# Nanobody mutations against biphenyl 2,3-dioxygenase

The target was a bacterial biphenyl 2,3-dioxygenase.

Target sequence: MTEATDFVTVAPAADLPPGERLVFEYGRHWVVVFNVDGEYYAIEDCCTHEEYPLSEGTLRGYSIECAKHGANFDIRTGEVLAPPAIIPVKTYPVRIQDGQIQVAVPG

Starting nanobody, numbered sequentially along the chain: QVQLVESGGGMVQPGGSLRLSCAASGFTFSVFLMSWVRRAPGKGPEWVSTIMGSSGGTSYADSVKGRFTISRDNAKNTLYLQMNSLKPEDTALYYCARVLSRRSGGKFSHWGQGTQVTVSS

In silico complex, binder last:
């Protein structure tokens, strides 16, 4: 049913300074990681309205605005904050281990 | 530390072939999109080709389609560019780049020192 999920080591934490984002591909997933003042959040890099990459959007606080039609999502929870999207975006646990960004993404 | 080191450039006559390599270290190579970008004398950077991480999907600039093939060996952390039917306009410094944006011609987070390819009679 559910595929086993381990933390994927992505890149050194120094590779992602505060205010920046990083995109990677694992299995069938595109994932964007945000560094918000030392807090790390990872979401599926796909707006649920028209599948546009959320990584191309504007982040205001914890709200990521899709560049295509302006849907907003909370990067901490994946919940929709503004239309036209109605389906939450998937989120993934993130940790920093031994100076490395690690994200739990199904393979 | 993230490193990208290109090699395999050289001088070749028109119609010839070269294979470029890029050794990657300091990050999980297999999960990143990788590109080749070139800079001809007196010109700005020109995107050449991109390859996806695990899916293996590829894309090419129109100027190189059918002549160049991008590939990767994730077990060896190495990116390749096979260049066939080379033309003088392919003369450039070729860079291996780690892609920041999923769209073609997007931003790059890191690139190497480049390897020179010179195509001349």
């Amino acid at each position: 049913m559910t595929e086993a999920t381990d933390f994927v080591t992505v890149a050194p934490a120094a590779d992602l300074p505060p205010g920046e984002r990083l995109v990677f591909e694992y299995g069938r997933h595109w994932v964007v990681v945000f560094n918000v003042d030392g807090e790390y959040y990872a979401i599926e890099d796909c707006c649920t309205h028209e599948e546009y990459p959320l990584s191309e959007g504007t982040l205001r606080g914890y709200s990521i605005e899709c560049a295509k039609h302006g849907a907003n999502f909370d990067i901490r929870t994946g919940e929709v904050l503004a239309p036209p999207a109605i389906i939450p975006v998937k989120t993934y646990p993130v940790r920093i281990q031994d100076g490395q960004i690690q994200v739990a993404v199904p393979g | 530390q993230v490193q990208l080191v290109e090699s395999g450039g050289g001088m070749v006559q028109p119609g010839g072939s070269l294979r470029l390599s890029c050794a990657a270290s300091g990050f999980t190579f297999s999960v990143f999109l990788m590109s080749w970008v070139r800079r001809a004398p007196g010109k700005g950077p020109e995107w050449v080709s991109t390859i996806m991480g695990s899916s293996g999907g590829t894309s090419y600039a129109d100027s190189v389609k059918g002549r160049f093939t991008i590939s990767r060996d994730n077990a060896k952390n190495t990116l390749y560019l096979q260049m066939n039917s080379l033309k003088p306009e392919d003369t450039a410094l070729y860079y291996c780049a780690r892609v920041l944006s999923r769209r073609s011609g997007g931003k790059f987070s890191h690139w190497g020192q480049g390897t020179q390819v010179t195509v001349s009679s």

All structures and binding effects described here were predicted by computation, and none was measured in a laboratory.

## Trial 1: R102->F

The CDR3 mutation R102->F was predicted to make the nanobody bind much more weakly than the starting design. R102 had rested against target W30 and P53, and had held target D45 through a salt bridge and a hydrogen bond to its backbone. The variant could not be placed reliably on the target, possibly because phenylalanine can supply neither polar interaction. The starting design remained the running best.

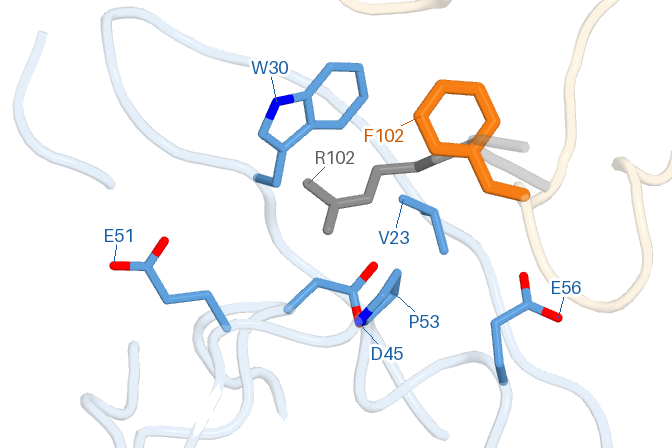
R102->F laid onto the earlier design's pose, with the old side chain in gray, the new one in orange and target residues, including W30, D45 and P53, in blue. Throughout, dashed lines are the polar contacts of just the one model drawn; some don't hold up in repeat predictions, and the text doesn't count them.

## Trial 2: R98->K

With R98->K in CDR3, predicted binding was much weaker, and the mutation was dropped. R98 had formed a salt bridge with target D15, whereas the lysine variant had no dependable binding geometry. Since lysine is also positive, the site probably depended on the reach or hydrogen-bonding pattern of arginine's guanidinium group.

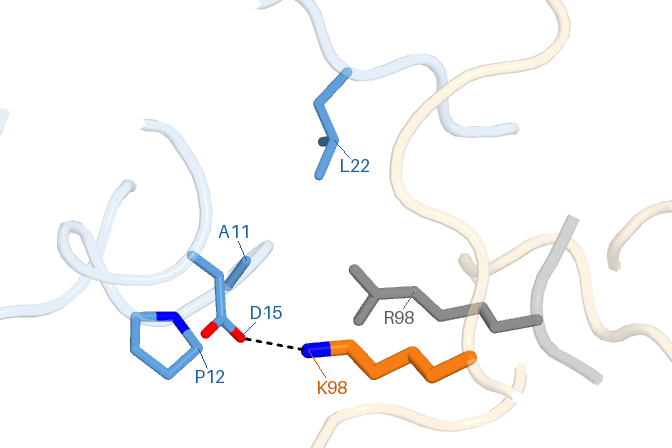
R98->K beside target A11, P12, D15 and L22.

## Trial 3: F32->V

The variant carrying F32->V in CDR1 was predicted to bind far more weakly and was set aside. The phenylalanine ring had covered a hydrophobic patch formed by target V10, A11 and L22. No trustworthy complex emerged with valine, which is also nonpolar but may have been too short to span that patch.

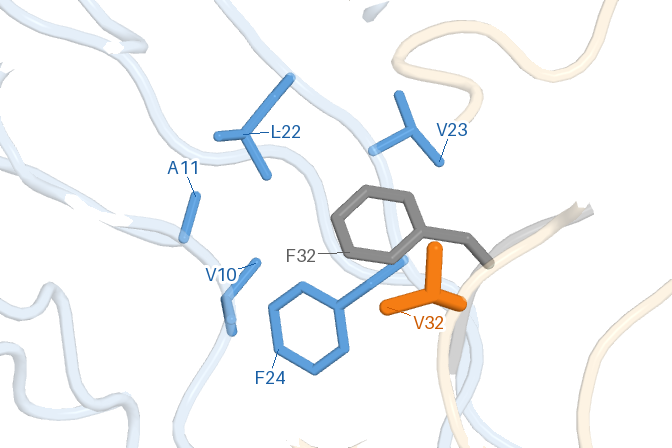
F32->V with target V10, A11, L22 and F24.

## Trial 4: G53->R

Introducing G53->R into CDR2 greatly weakened predicted binding, so glycine was retained. The backbone of G53 had made a hydrogen bond to target E25, and the arginine variant's position on the target was uncertain. Although a positive charge might seem suited to E25, a long side chain may have crowded the site or altered the loop's shape.

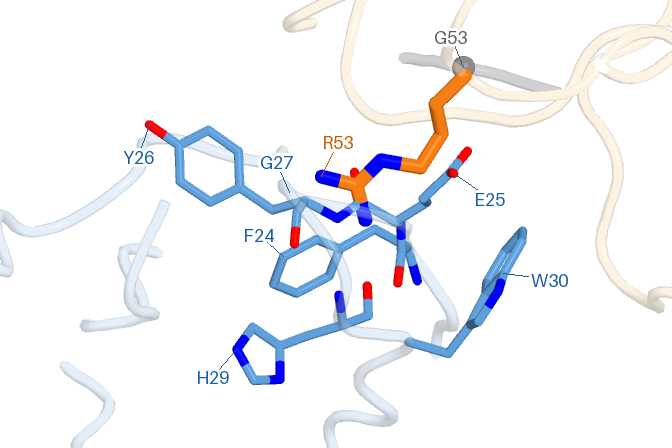
G53->R superimposed on the earlier design's pose, near target E25, Y26, G27 and W30.

## Trial 5: R102->Y

R102->Y in CDR3 gave a design predicted to bind much more weakly, leaving the running best unchanged. Arginine's contacts with target W30, P53 and D45 gave way to a complex too uncertain to interpret. Tyrosine offers a ring and a hydroxyl, but these apparently could not substitute for a positive group next to D45.

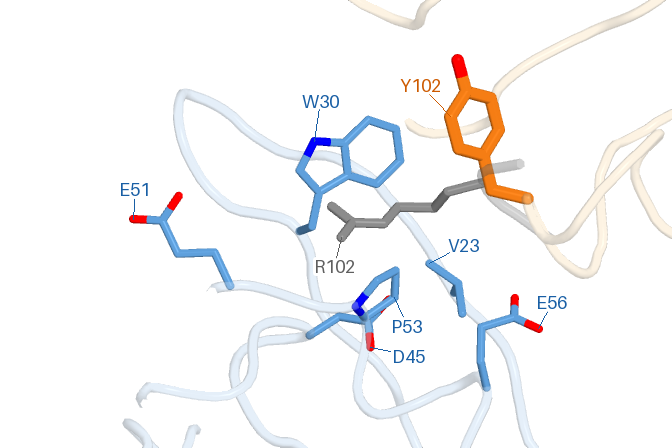
R102->Y overlaid on the earlier design's pose, with target W30, D45, P53 and E56.

## Trial 6: S101->N

The CDR3 variant S101->N was predicted to bind about as tightly as the running best. Serine had hydrogen-bonded to target E56, while asparagine simply lay against it. Elsewhere, the backbones of binder S55 and R103 gained hydrogen bonds to target E25 and E56, respectively, which may have offset the loss. The mutation was not carried forward.

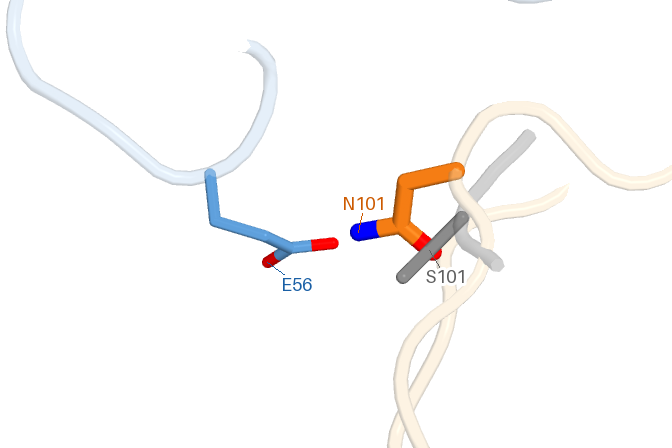
S101->N next to target E56.

## Trial 7: M52->R

With M52->R in CDR2, the nanobody was predicted to bind more tightly, and this variant became the running best. Methionine had packed against target W30. Arginine kept that contact and added a salt bridge to target E25, probably because it combines a long aliphatic stem with a charged tip. The gain appeared to outweigh the loss of the hydrogen bond between the binder's G53 backbone and E25.

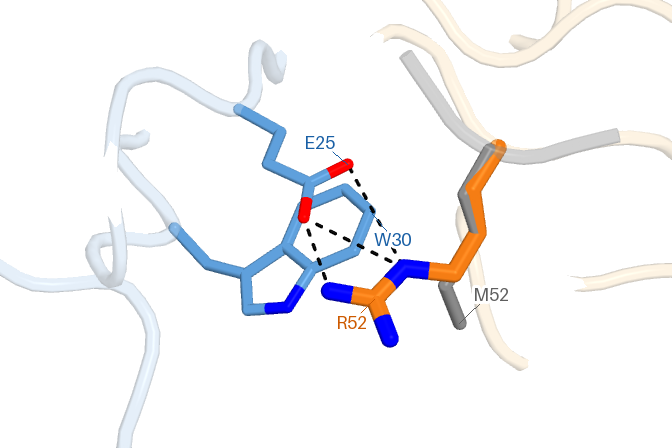
M52->R with target E25 and W30.

## Trial 8: R52->E

At the same position, R52->E was predicted to bind more weakly than the new running best. Glutamate still touched target W30, but the salt bridge was replaced by a negative charge close to target E25, making repulsion a likely cause. Binder R103 also lost contact with target P53. New backbone hydrogen bonds from binder G53 and S54 to E25, and packing of binder F32 against target A11, evidently did not compensate. R52 was kept.

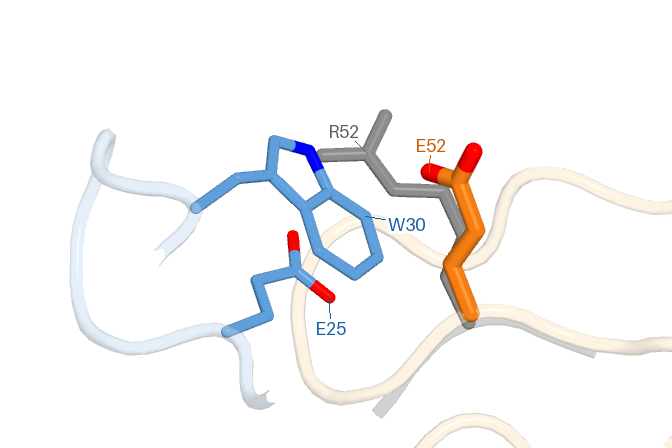
R52->E alongside target E25 and W30.

## Trial 9: R102->L

Predicted binding was far weaker after R102->L in CDR3, and the mutation was discarded. No reliable arrangement of the complex was obtained. Leucine might in principle pack against target W30 and P53 as arginine had, but it cannot form the salt bridge or hydrogen bond to target D45.

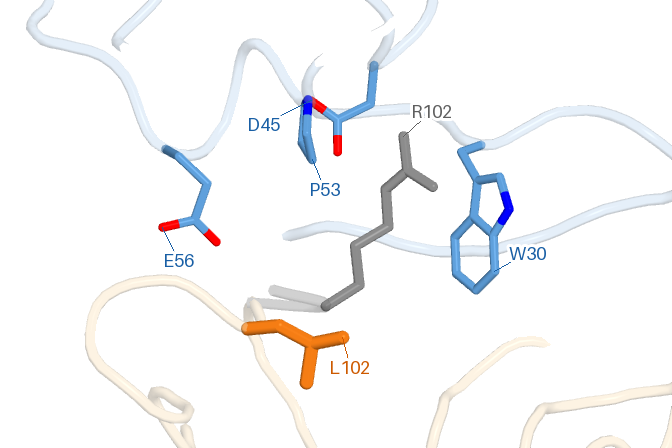
R102->L placed on the earlier design's pose, among target W30, D45, P53 and E56.

## Trial 10: G53->H

The CDR2 mutation G53->H was predicted to weaken binding and was not adopted. In the running best, glycine only grazed target E25, whereas histidine packed against it and formed a hydrogen bond. These added contacts did not explain the result. As with arginine at this position, the cost may have come from a side chain in a loop better suited to glycine.

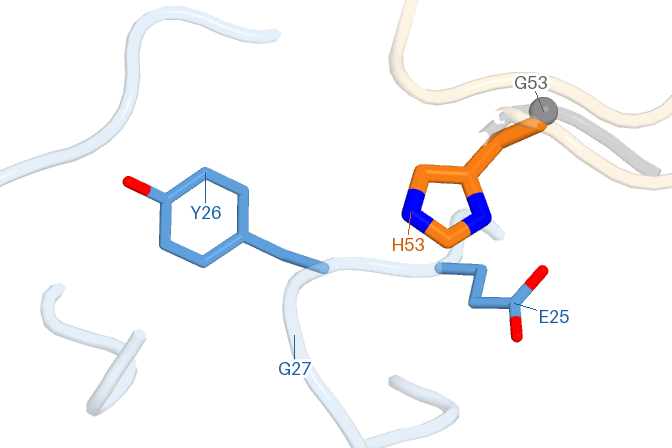
G53->H near target E25, Y26 and G27.

## Trial 11: R102->F

On the design containing R52, the CDR3 mutation R102->F was again predicted to bind much more weakly. Arginine had still engaged target W30, P53 and D45, and the phenylalanine variant had no well-defined placement. The salt bridge at binder position 52 apparently did not make R102 dispensable, and the running best stood.

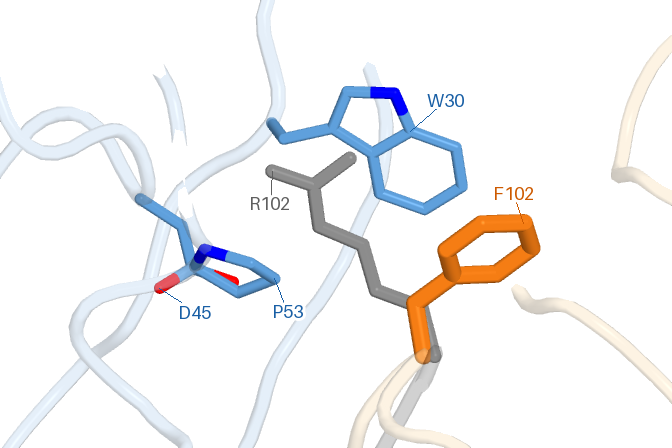
R102->F laid onto the earlier design's pose, beside target W30, D45 and P53.

## Trial 12: R103->I

R103->I in CDR3 gave a design predicted to bind more tightly. Arginine had lain against target Y52, P53 and E56, with a backbone hydrogen bond to E56 but no salt bridge. Isoleucine retained only the packing with P53 and E56, so the contacts alone did not account for the gain. A compact, less flexible hydrophobic side chain may have settled on this surface at lower cost. The mutation joined R52 in the running best.

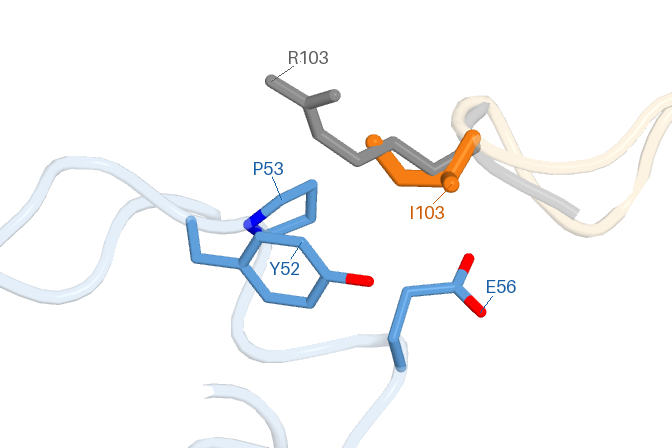
R103->I with target Y52, P53 and E56.

## Trial 13: L33->V

The nanobody was predicted to bind more weakly with L33->V in CDR1, so leucine stayed. Both side chains contacted target W30, and no lost interaction marked the difference. The shorter valine may have covered the indole ring less fully.

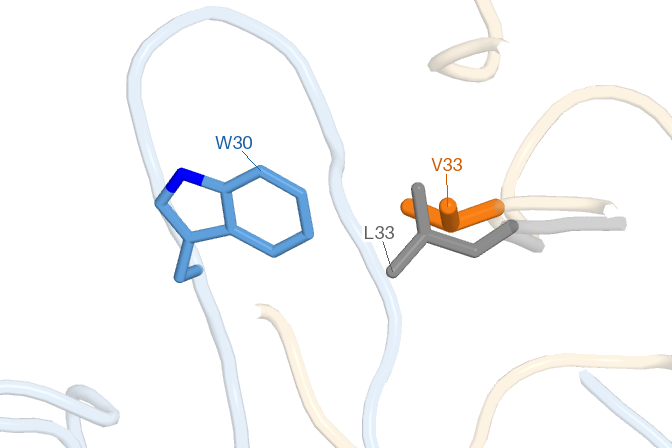
L33->V beside target W30.

## Trial 14: L100->A

The CDR3 variant L100->A was predicted to bind more tightly and became the running best, retaining R52 and I103. Leucine had leaned on target R21, while alanine made only marginal contact with target V23. Further along the loop, binder S104 gained a hydrogen bond to target E56. The benefit may therefore have been indirect, with the smaller side chain letting CDR3 sit more favorably.

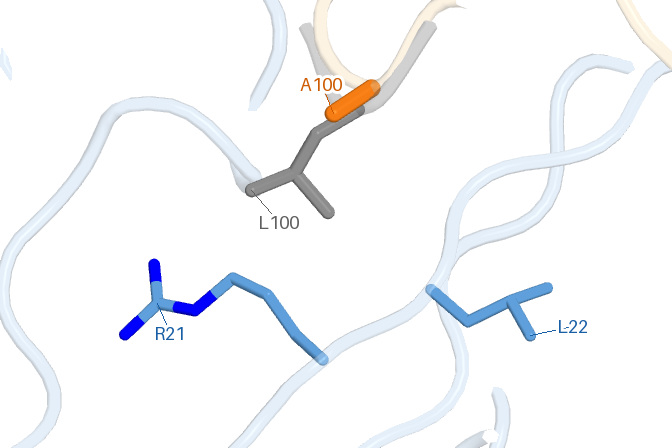
L100->A near target R21 and L22.

## Trial 15: R98->Y

Much weaker binding was predicted for R98->Y in CDR3, and the mutation was dropped. Neutral tyrosine could not reproduce arginine's salt bridge to target D15, and the variant could not be positioned with confidence. Together with the lysine result, this suggested that both charge and side-chain shape mattered here.

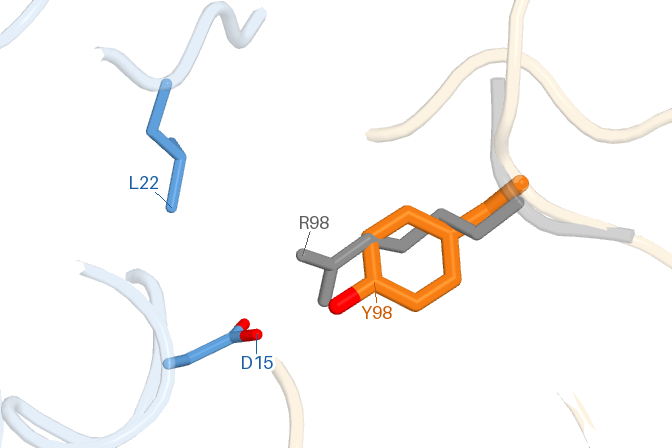
R98->Y superimposed on the earlier design's pose, with target D15 and L22.

## Trial 16: R102->K

With R102->K in CDR3, the design was predicted to bind more weakly. Lysine preserved the packing against target W30 and P53 and the hydrogen bond to the backbone of target D45. However, the salt bridge to D45 disappeared, as did the hydrogen bond from binder S104 to target E56. Its amino group seemed unable to engage the backbone and side chain of D45 together, as the broader guanidinium had. R102 was retained.

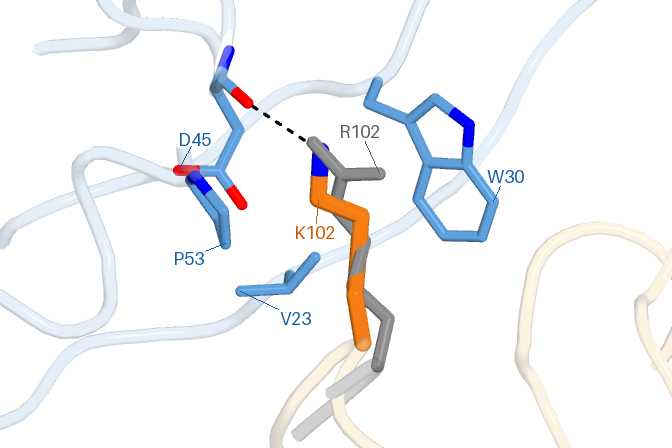
R102->K among target V23, W30, D45 and P53.

## Trial 17: R102->V

The CDR3 variant R102->V was predicted to bind far more weakly and did not replace the running best. Valine lost arginine's contacts with target W30, P53 and D45 and merely brushed target E56. Binder K107 also lost its salt bridge to E56, although the backbone of binder G53 regained a hydrogen bond to target E25. A short, uncharged side chain appeared unable to serve either the packing or the polar role of this position.

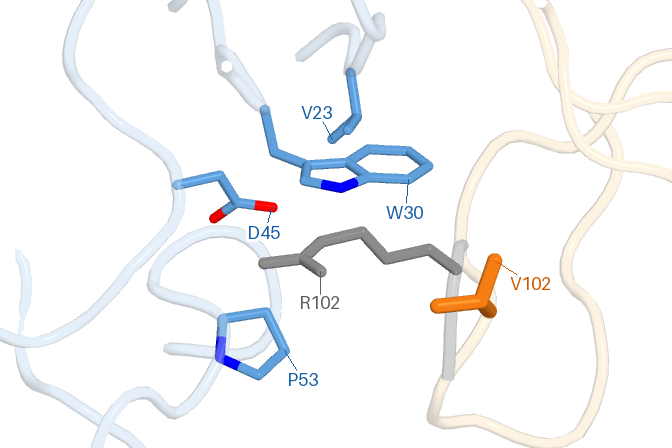
R102->V with target V23, W30, D45 and P53.

## The design combining M52->R, L100->A and R103->I

The best design overall carried M52->R, L100->A and R103->I. It was predicted to bind much more tightly than the starting nanobody, and confidence in its modelled interface was moderate.

Final sequence: QVQLVESGGGMVQPGGSLRLSCAASGFTFSVFLMSWVRRAPGKGPEWVSTIRGSSGGTSYADSVKGRFTISRDNAKNTLYLQMNSLKPEDTALYYCARVASRISGGKFSHWGQGTQVTVSS

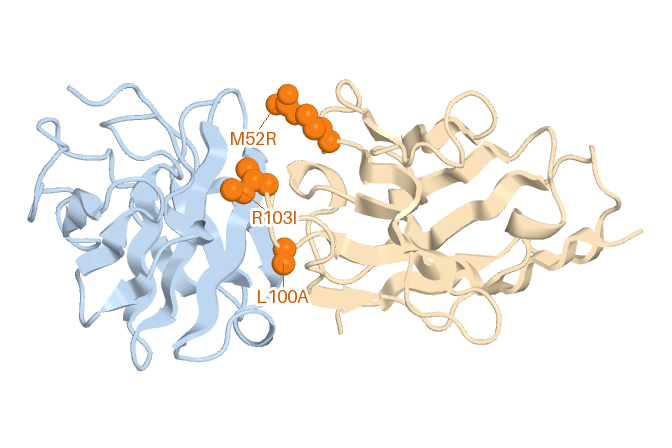
The whole final complex, with the target in pale blue, the binder in pale orange and the side chains from M52->R, L100->A and R103->I as orange spheres.

## What the predictions favored against this target

The predictions favored arginines paired with the target's acidic residues: binder R98 with D15, R102 with D45 and R52 with E25. R102 also packed against target W30 and P53, and every replacement tried weakened predicted binding, lysine less severely than the uncharged residues. At position 98, even lysine carried a large penalty.

In CDR1, sizeable hydrophobic side chains were preferred to valine. Binder F32 covered target V10, L22 and F24 in the final model, and binder L33 lay against target W30. Binder F27, T28 and V31 added packing or hydrogen bonds along the target's strands, but were not varied.

Elsewhere, compact residues did better: glycine at binder position 53, alanine at 100 and isoleucine at 103, which in the final model touched target Y52, P53 and E56. Binder S101, S104 and K107 supplied polar contacts to E56, and binder H110 hydrogen-bonded to target D15. Of these polar positions only 101 was tested, and it tolerated asparagine.

The predictions argued against replacing R98 or R102, shortening F32 or L33, adding bulk at position 53, or placing a negative charge at position 52 beside target E25.